User: The target is octanoyltransferase from Campylobacterales.

Target sequence: MIVHDWGEIAYVRASKQMHALHVKAQQDGQNHLILCSHPAVFTVGSDEQKHFKVPTVQSDRGGSVTCHSRGQNIFYFCFQVKQPARFYKKVLDAFESFFMKNLPAVTYDKNNPGFYIQNRKIASLGFRYSRGVSLHGVALNVDVDLDFHSLVSPCNLTNIVPTSLKNEGVTLTLKEVNEQLIYLIGKHFEDAV

Starting minibinder: MKKNITVPFSGEDAGLSRVEKIDKFMSKLSDKKRKSSGEEKLRVYELLAAVQMNEENVELKPV

A model of the two together, with the target as the first chain:
């Protein structure tokens, strides 16, 4: 597993770089994990046509609208994938291990993909699979502006609100969160870091 | 009628690359206080999104 730390990077620039790395992963047979964050932006997955009060960027991932901002740790995966369901399970297992250690009240909701404490969403997942390699990943709210993340409701009937590790009383730094998840992802995928 | 977005930079930053100047501008916008009004905060977020969507087309302007 090769780890790339891009820091805070503009969303569209990161998207172009991730797609370039997706091509490279098809050639080198390696698993590439990207760590980054984005300035404030809303992205919309495939088939979503709802109008939003804020500007949105179209993404080729699955799912609906999601929010990115400073204080959200993003994990993009350009990994070798033979069976998408098995890949997805390994991603879930890594993040569930992280939450079991740091905030055990968190659960995965298969019906509204993401990690939650009751009605409070702390992480979003969205993937695409093309040419035997994954794209996109997981966005984990560590220390975000929750007012910004609340500007868009993903569903008309939802009582879902955003939360973060800091808001739930977890004092890990952004760097410490990345360090733990690099280790856990590497462990669950059997690839060397 | 799309207007070009102007990204200002100070003289101390004149040696930074185009990307570095843009990233520094967005970083300063992101550092704005969380106590900004809802309208002011929304305008900052709209500008951040617009810069990210149109990075190739922004105009860099010294101040």
């Amino acid at each position: 597993m090769i780890v790339h730390d891009w820091g805070e990077i503009a969303y569209v620039r990161a998207s172009k770089q991730m797609h370039a790395l997706h091509v490279k992963a098809q050639q080198d047979g390696q698993n590439h994990l990207i760590l980054c964050s984005h300035p404030a932006v809303f992205t919309v997955g495939s088939d979503e046509q709802k109008h939003f009060k804020v500007p949105t960027v179209q993404s080729d991932r699955g799912g609906s609208v999601t929010c990115h901002s400073r204080g959200q740790n993003i994990f993009y995966f350009c990994f070798q994938v033979k069976q998408p369901a098995r890949f997805y399970k390994k991603v879930l297992d890594a993040f569930e291990s992280f939450f079991m250690k740091n905030l055990p009240a968190v659960t995965y909701d298969k019906n509204n993909p993401g990690f939650y404490i009751q009605n409070r969403k702390i992480a979003s997942l969205g993937f695409r699979y093309s040419r035997g390699v994954s794209l996109h990943g997981v966005a984990l709210n560590v220390d975000v502006d929750l007012d910004f993340h609340s500007l868009v409701s993903p569903c008309n009937l939802t009582n879902i609100v955003p939360t973060s590790l800091k808001n739930e009383g977890v004092t890990l730094t952004l760097k410490e969160v990345n360090e733990q998840l690099i280790y856990l992802i590497g462990k669950h995928f059997e690839d060397a870091v | 009628m799309k207007k070009n977005i102007t990204v200002p930079f100070s003289g101390e930053d004149a040696g930074l690359s185009r990307v570095e100047k843009i990233d520094k501008f967005m970083s300063k916008l992101s550092d704005k206080k969380r106590k900004s009004s809802g309208e002011e905060k929304l305008r900052v977020y709209e500008l951040l999104a617009a810069v990210q969507m149109n990075e190739e087309n922004v105009e860099l302007k010294p101040v």

Every structure and binding effect discussed here is computed, not measured.

In the first trial, how does A to L at binder position 49 fare against the starting design?

Expert: It is predicted to fare far better. On the binder's second helix, A49 only grazes the target's A40 and P55, whereas leucine rests against V41, P55 and V57, probably filling out this hydrophobic patch. This variant becomes the baseline.

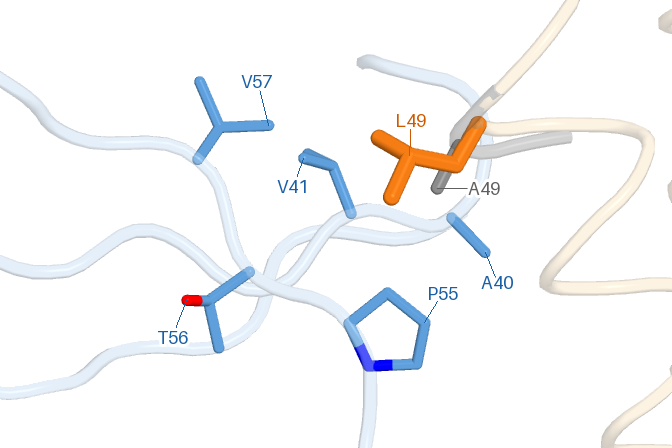
A to L at position 49, with the old side chain gray, the new one orange, and target residues, including V41, P55 and V57, blue. Dashes in these pictures mark polar contacts in a single prediction; some don't hold up in repeat predictions, and the text doesn't count them.

User: True or false: M to F at position 53 binds less tightly than the baseline.

Expert: True, as modelled. The ring keeps methionine's contacts with target V12 and V57 and adds Y11, but binder E56 loses its salt bridge to target K16. A rigid ring may fit less easily here.

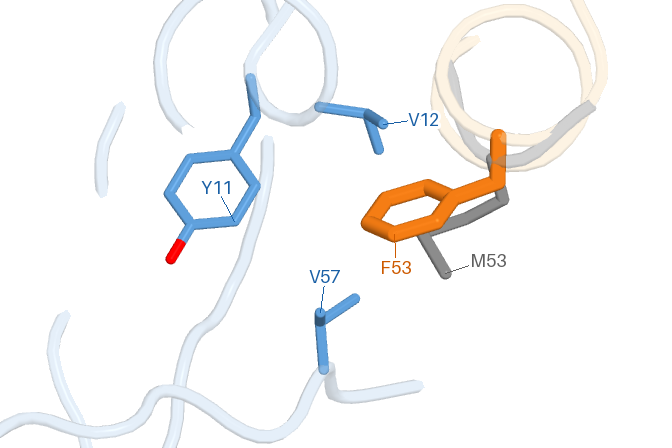
M to F at position 53, with target Y11, V12 and V57.

User: Is M to Q at position 26 deleterious?

Expert: Yes, it is predicted to be. On the first helix, M26 lies against target A10 and P39. The more polar glutamine keeps only P39, which may explain the cost.

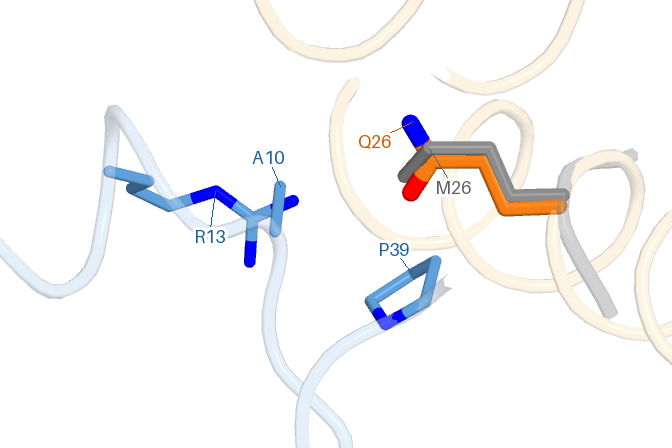
M to Q at position 26, with target A10, R13 and P39.

User: What does M to E at position 53 do to the interaction?

Expert: Nothing notable in the prediction, so methionine stays. Glutamate retains target V57 and loses V12, suggesting that this position tolerates charge more readily than bulk.

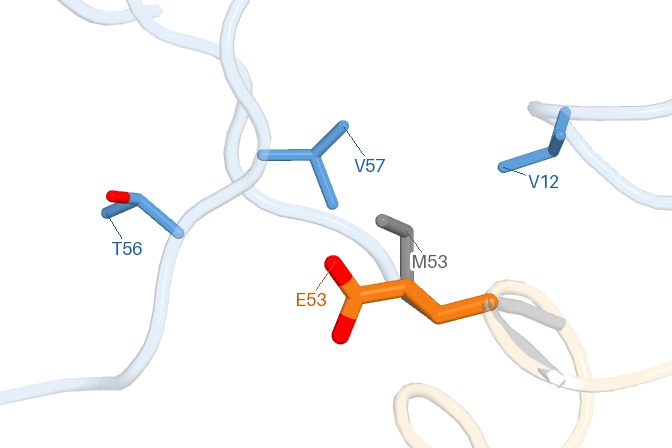
M to E at position 53, with target V12 and V57.

User: What consequence does D to E at position 23 have?

Expert: Predicted binding becomes much weaker. D23, on the first helix, forms a salt bridge with target R13. The longer glutamate pairs with target R70 instead and sits near the like-charged E8. The pose shifts, and binder M26 loses its contacts. Reach seems to matter as much as charge.

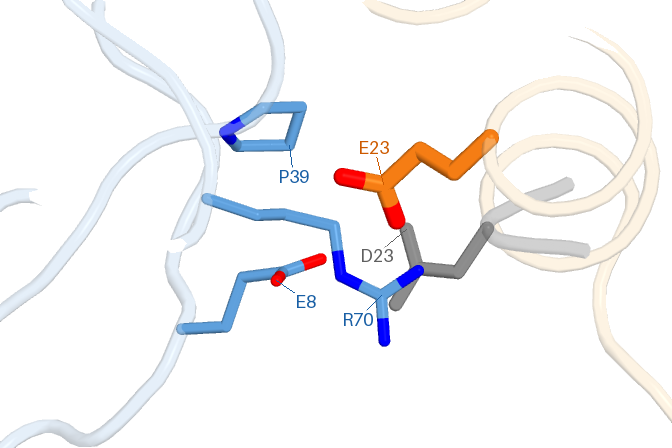
D to E at position 23, with the old binder laid onto the new pose beside target E8, P39 and R70.

User: Is the variant with S to D at position 30 predicted to be the better binder?

Expert: No, it is predicted to be far worse. Both side chains touch target R70, and aspartate even adds a salt bridge, so the contacts do not explain the loss.

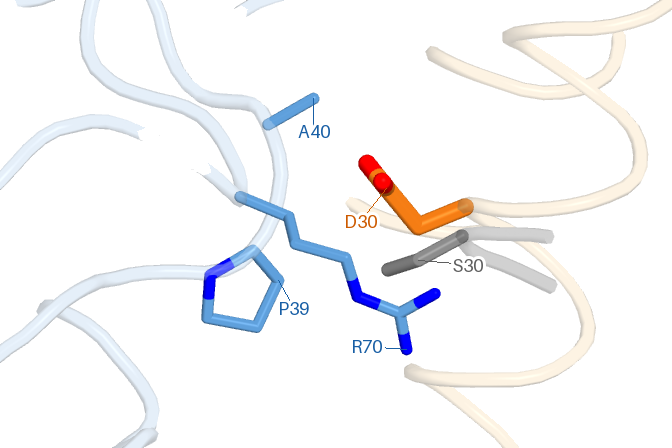
S to D at position 30, with target P39, A40 and R70.

User: How does Y to L at position 45 fare?

Expert: Far worse, by prediction. From the second helix, Y45 nestles against target A40, V41, F42, P55 and F148 and hydrogen-bonds to the backbone of F42 and P55. With leucine, no reliable binding arrangement emerges, suggesting that tyrosine anchors the interface.

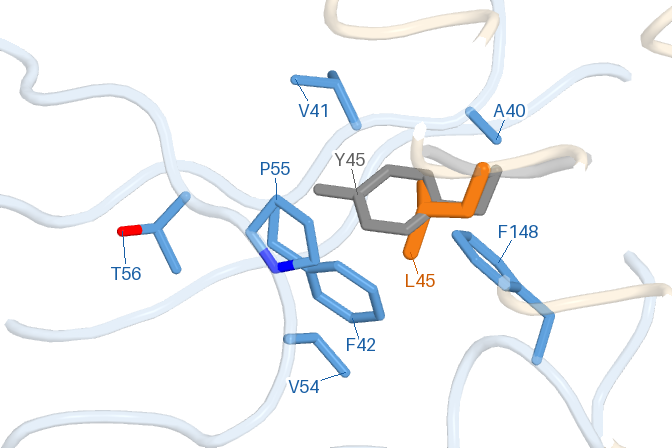
Y to L at position 45, with target A40, V41, F42, P55 and F148.

User: True or false: E to D at position 55 binds less tightly.

Expert: True, in the prediction. Both acids form a salt bridge with target R13, but binder L49 loses touch with target V57. The shorter side chain may tug the second helix out of place.

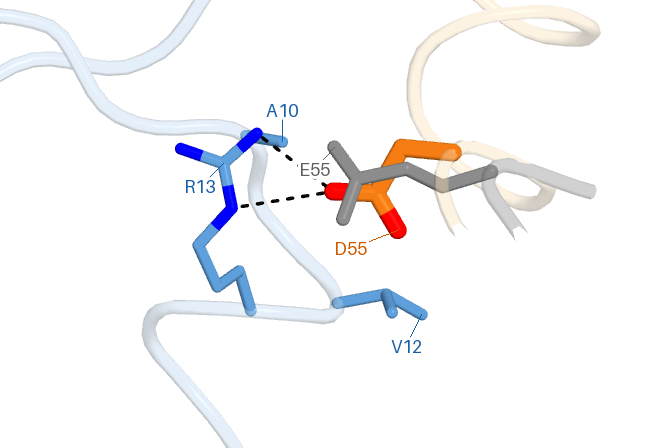
E to D at position 55, with target V12 and R13.

User: Is K to L at position 33 deleterious?

Expert: No, it is predicted to be advantageous. On the first helix, K33 touches target A40 and F148 and forms a salt bridge with D145. Leucine keeps only F148, and binder M26 slips away from target A10. A nonpolar neighbor for F148 may be worth more than the charge pair. The baseline now carries L49 and L33.

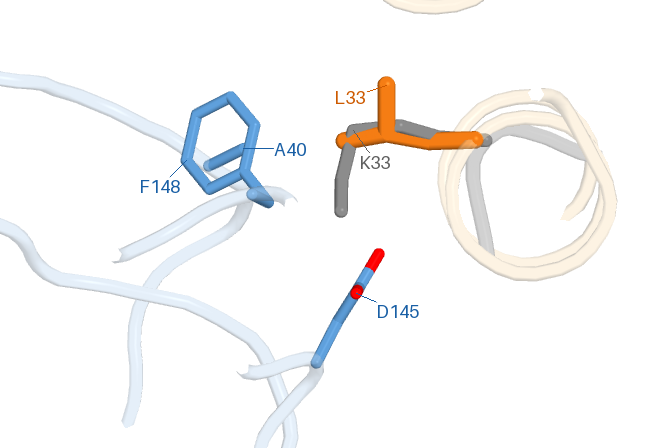
K to L at position 33, with target A40, D145 and F148.

User: What does D to P at position 31 do?

Expert: It greatly loosens the predicted interaction, and the binder cannot be placed with confidence. Proline cannot make D31's salt bridge to target R70 and probably distorts the first helix too. This trial cannot separate those effects.

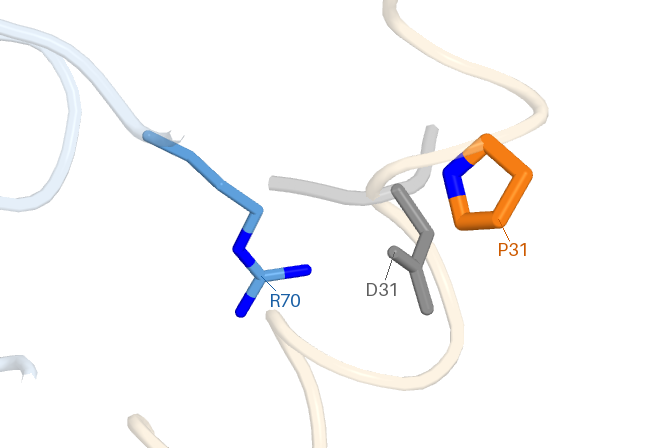
D to P at position 31, with the variant laid onto the earlier pose beside target R70.

User: What consequence does Y to F at position 45 have?

Expert: Predicted binding is essentially unchanged, and tyrosine stays. Phenylalanine gives up the hydrogen bonds and target V41 but keeps A40, F42, P55 and F148. The ring appears to matter more than the hydroxyl.

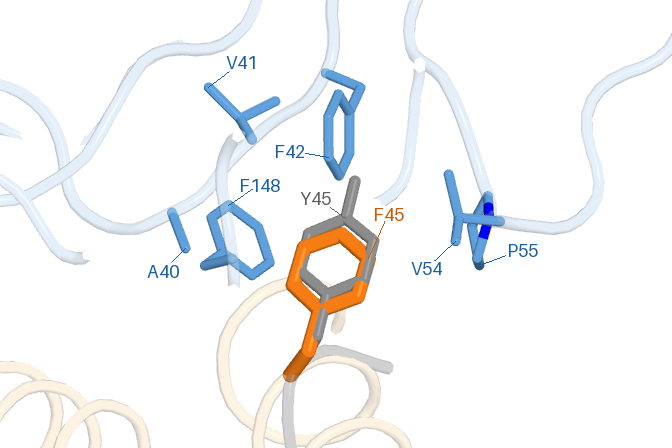
Y to F at position 45, with target A40, F42, P55 and F148.

User: Is the variant with M to H at position 26 the better binder?

Expert: No, it is predicted to be comparable, so methionine stays. In this baseline, M26 only brushes target A10, R13 and P39, while histidine rests on P39. Unlike in the glutamine trial, there is little contact to lose.

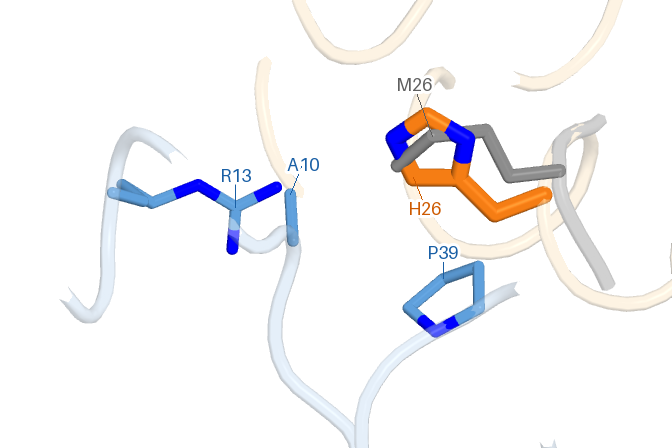
M to H at position 26, with target A10, R13 and P39.

User: How does Y to L at position 45 fare now that the baseline includes L33?

Expert: It is again predicted to fare far worse. Leucine reaches target A40, F42 and F148, but loses V41, P55 and the hydrogen bonds. Since phenylalanine is tolerated, the likely shortfall is a flat ring reaching across to P55.

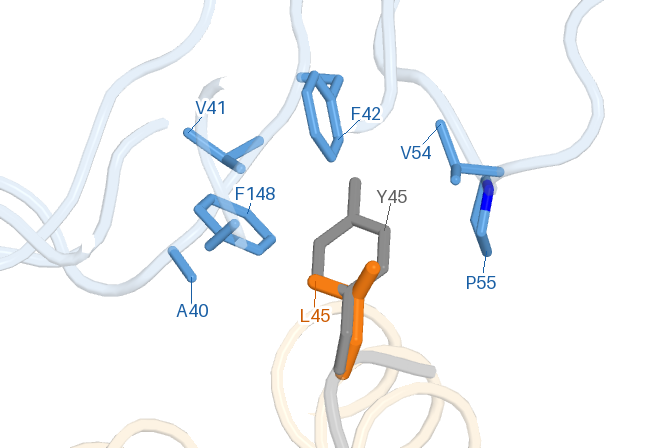
Y to L at position 45, with target A40, F42, P55 and F148.

User: True or false: L to W at position 33 binds less tightly.

Expert: True, as computed. Tryptophan adds target A40, S69 and D145 to leucine's contact with F148, but binder R34, L42 and L48 lose contact with target D145, V54 and P39, respectively. Its bulk may prop the surfaces apart.

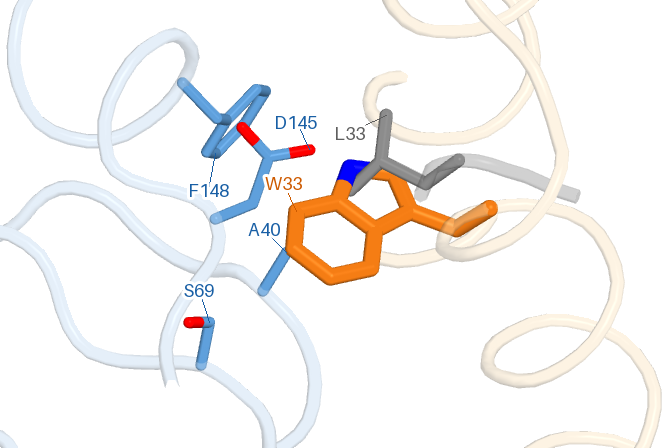
L to W at position 33, with target A40, S69, D145 and F148.

User: Is S to A at position 27 deleterious?

Expert: No, it is neutral in the prediction, and serine stays. S27 hydrogen-bonds to target R70, and alanine does so through its backbone, so the hydroxyl seems dispensable.

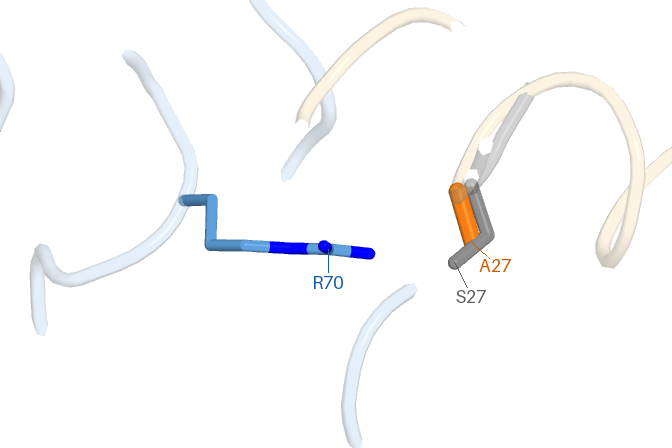
S to A at position 27, with target R70.

User: What does L to M at position 42 do?

Expert: The modelled interaction holds, and leucine stays. Either hydrophobic side chain reaches from the second helix to target V54.

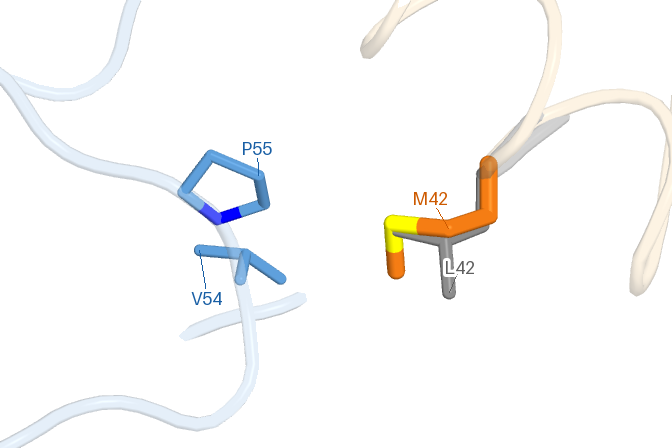
L to M at position 42, with target V54 and P55.

User: What consequence does Q to I at position 52 have?

Expert: Predicted binding is about the same, so glutamine stays. Q52 touches target A10 and P39 and hydrogen-bonds to the backbone of Y11 and A40. Isoleucine trades these for a nonpolar contact with target V12, which may compensate.

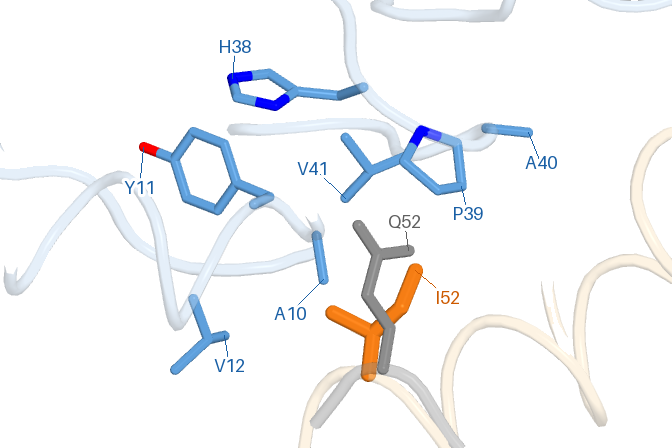
Q to I at position 52, with target A10, Y11, V12, P39 and A40.

User: Is the variant with S to Q at position 27 the better binder?

Expert: No, it is predicted to be comparable, and serine stays. Glutamine leans against target R70 without the hydrogen bond, again suggesting a permissive position.

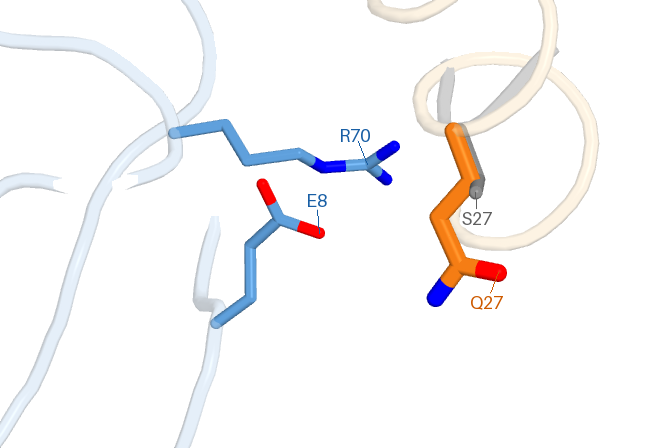
S to Q at position 27, with target E8 and R70.

User: Which design is best overall, and what does this target want?

Expert: The best carries two substitutions, A to L at position 49 and K to L at position 33. It is predicted to bind far better than the start, with a confidently modelled interface.

Final sequence: MKKNITVPFSGEDAGLSRVEKIDKFMSKLSDKLRKSSGEEKLRVYELLLAVQMNEENVELKPV

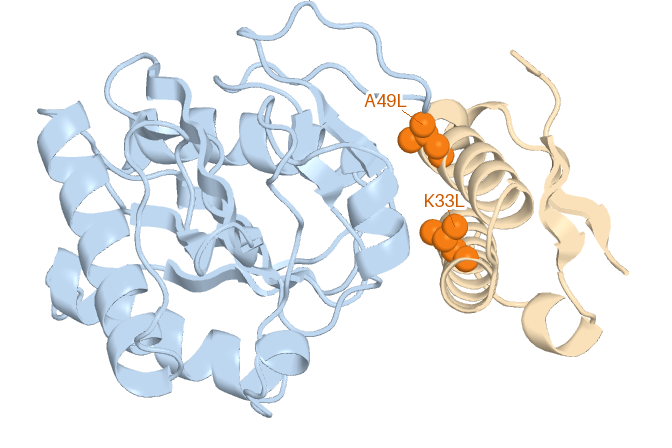
The final complex, with the target pale blue, the binder pale orange and the substituted side chains as orange spheres.

The predictions favor an aromatic ring at binder position 45, against target A40, F42, P55 and F148. They also favor leucine at 49, covering target V41, P55 and V57, and leucine at 33, beside target F148. Around these, they favor keeping binder D23 and E55 at their present lengths for target R13, and binder D31 for target R70. Binder positions 27, 42 and 52 tolerate the substitutions tried.

They disfavor leucine at 45, bulky rings at 33 and 53, glutamine at 26, aspartate at 30 and proline at 31. An extra contact or salt bridge does not by itself improve predicted binding, and the fit of the surrounding interface seems to count for more.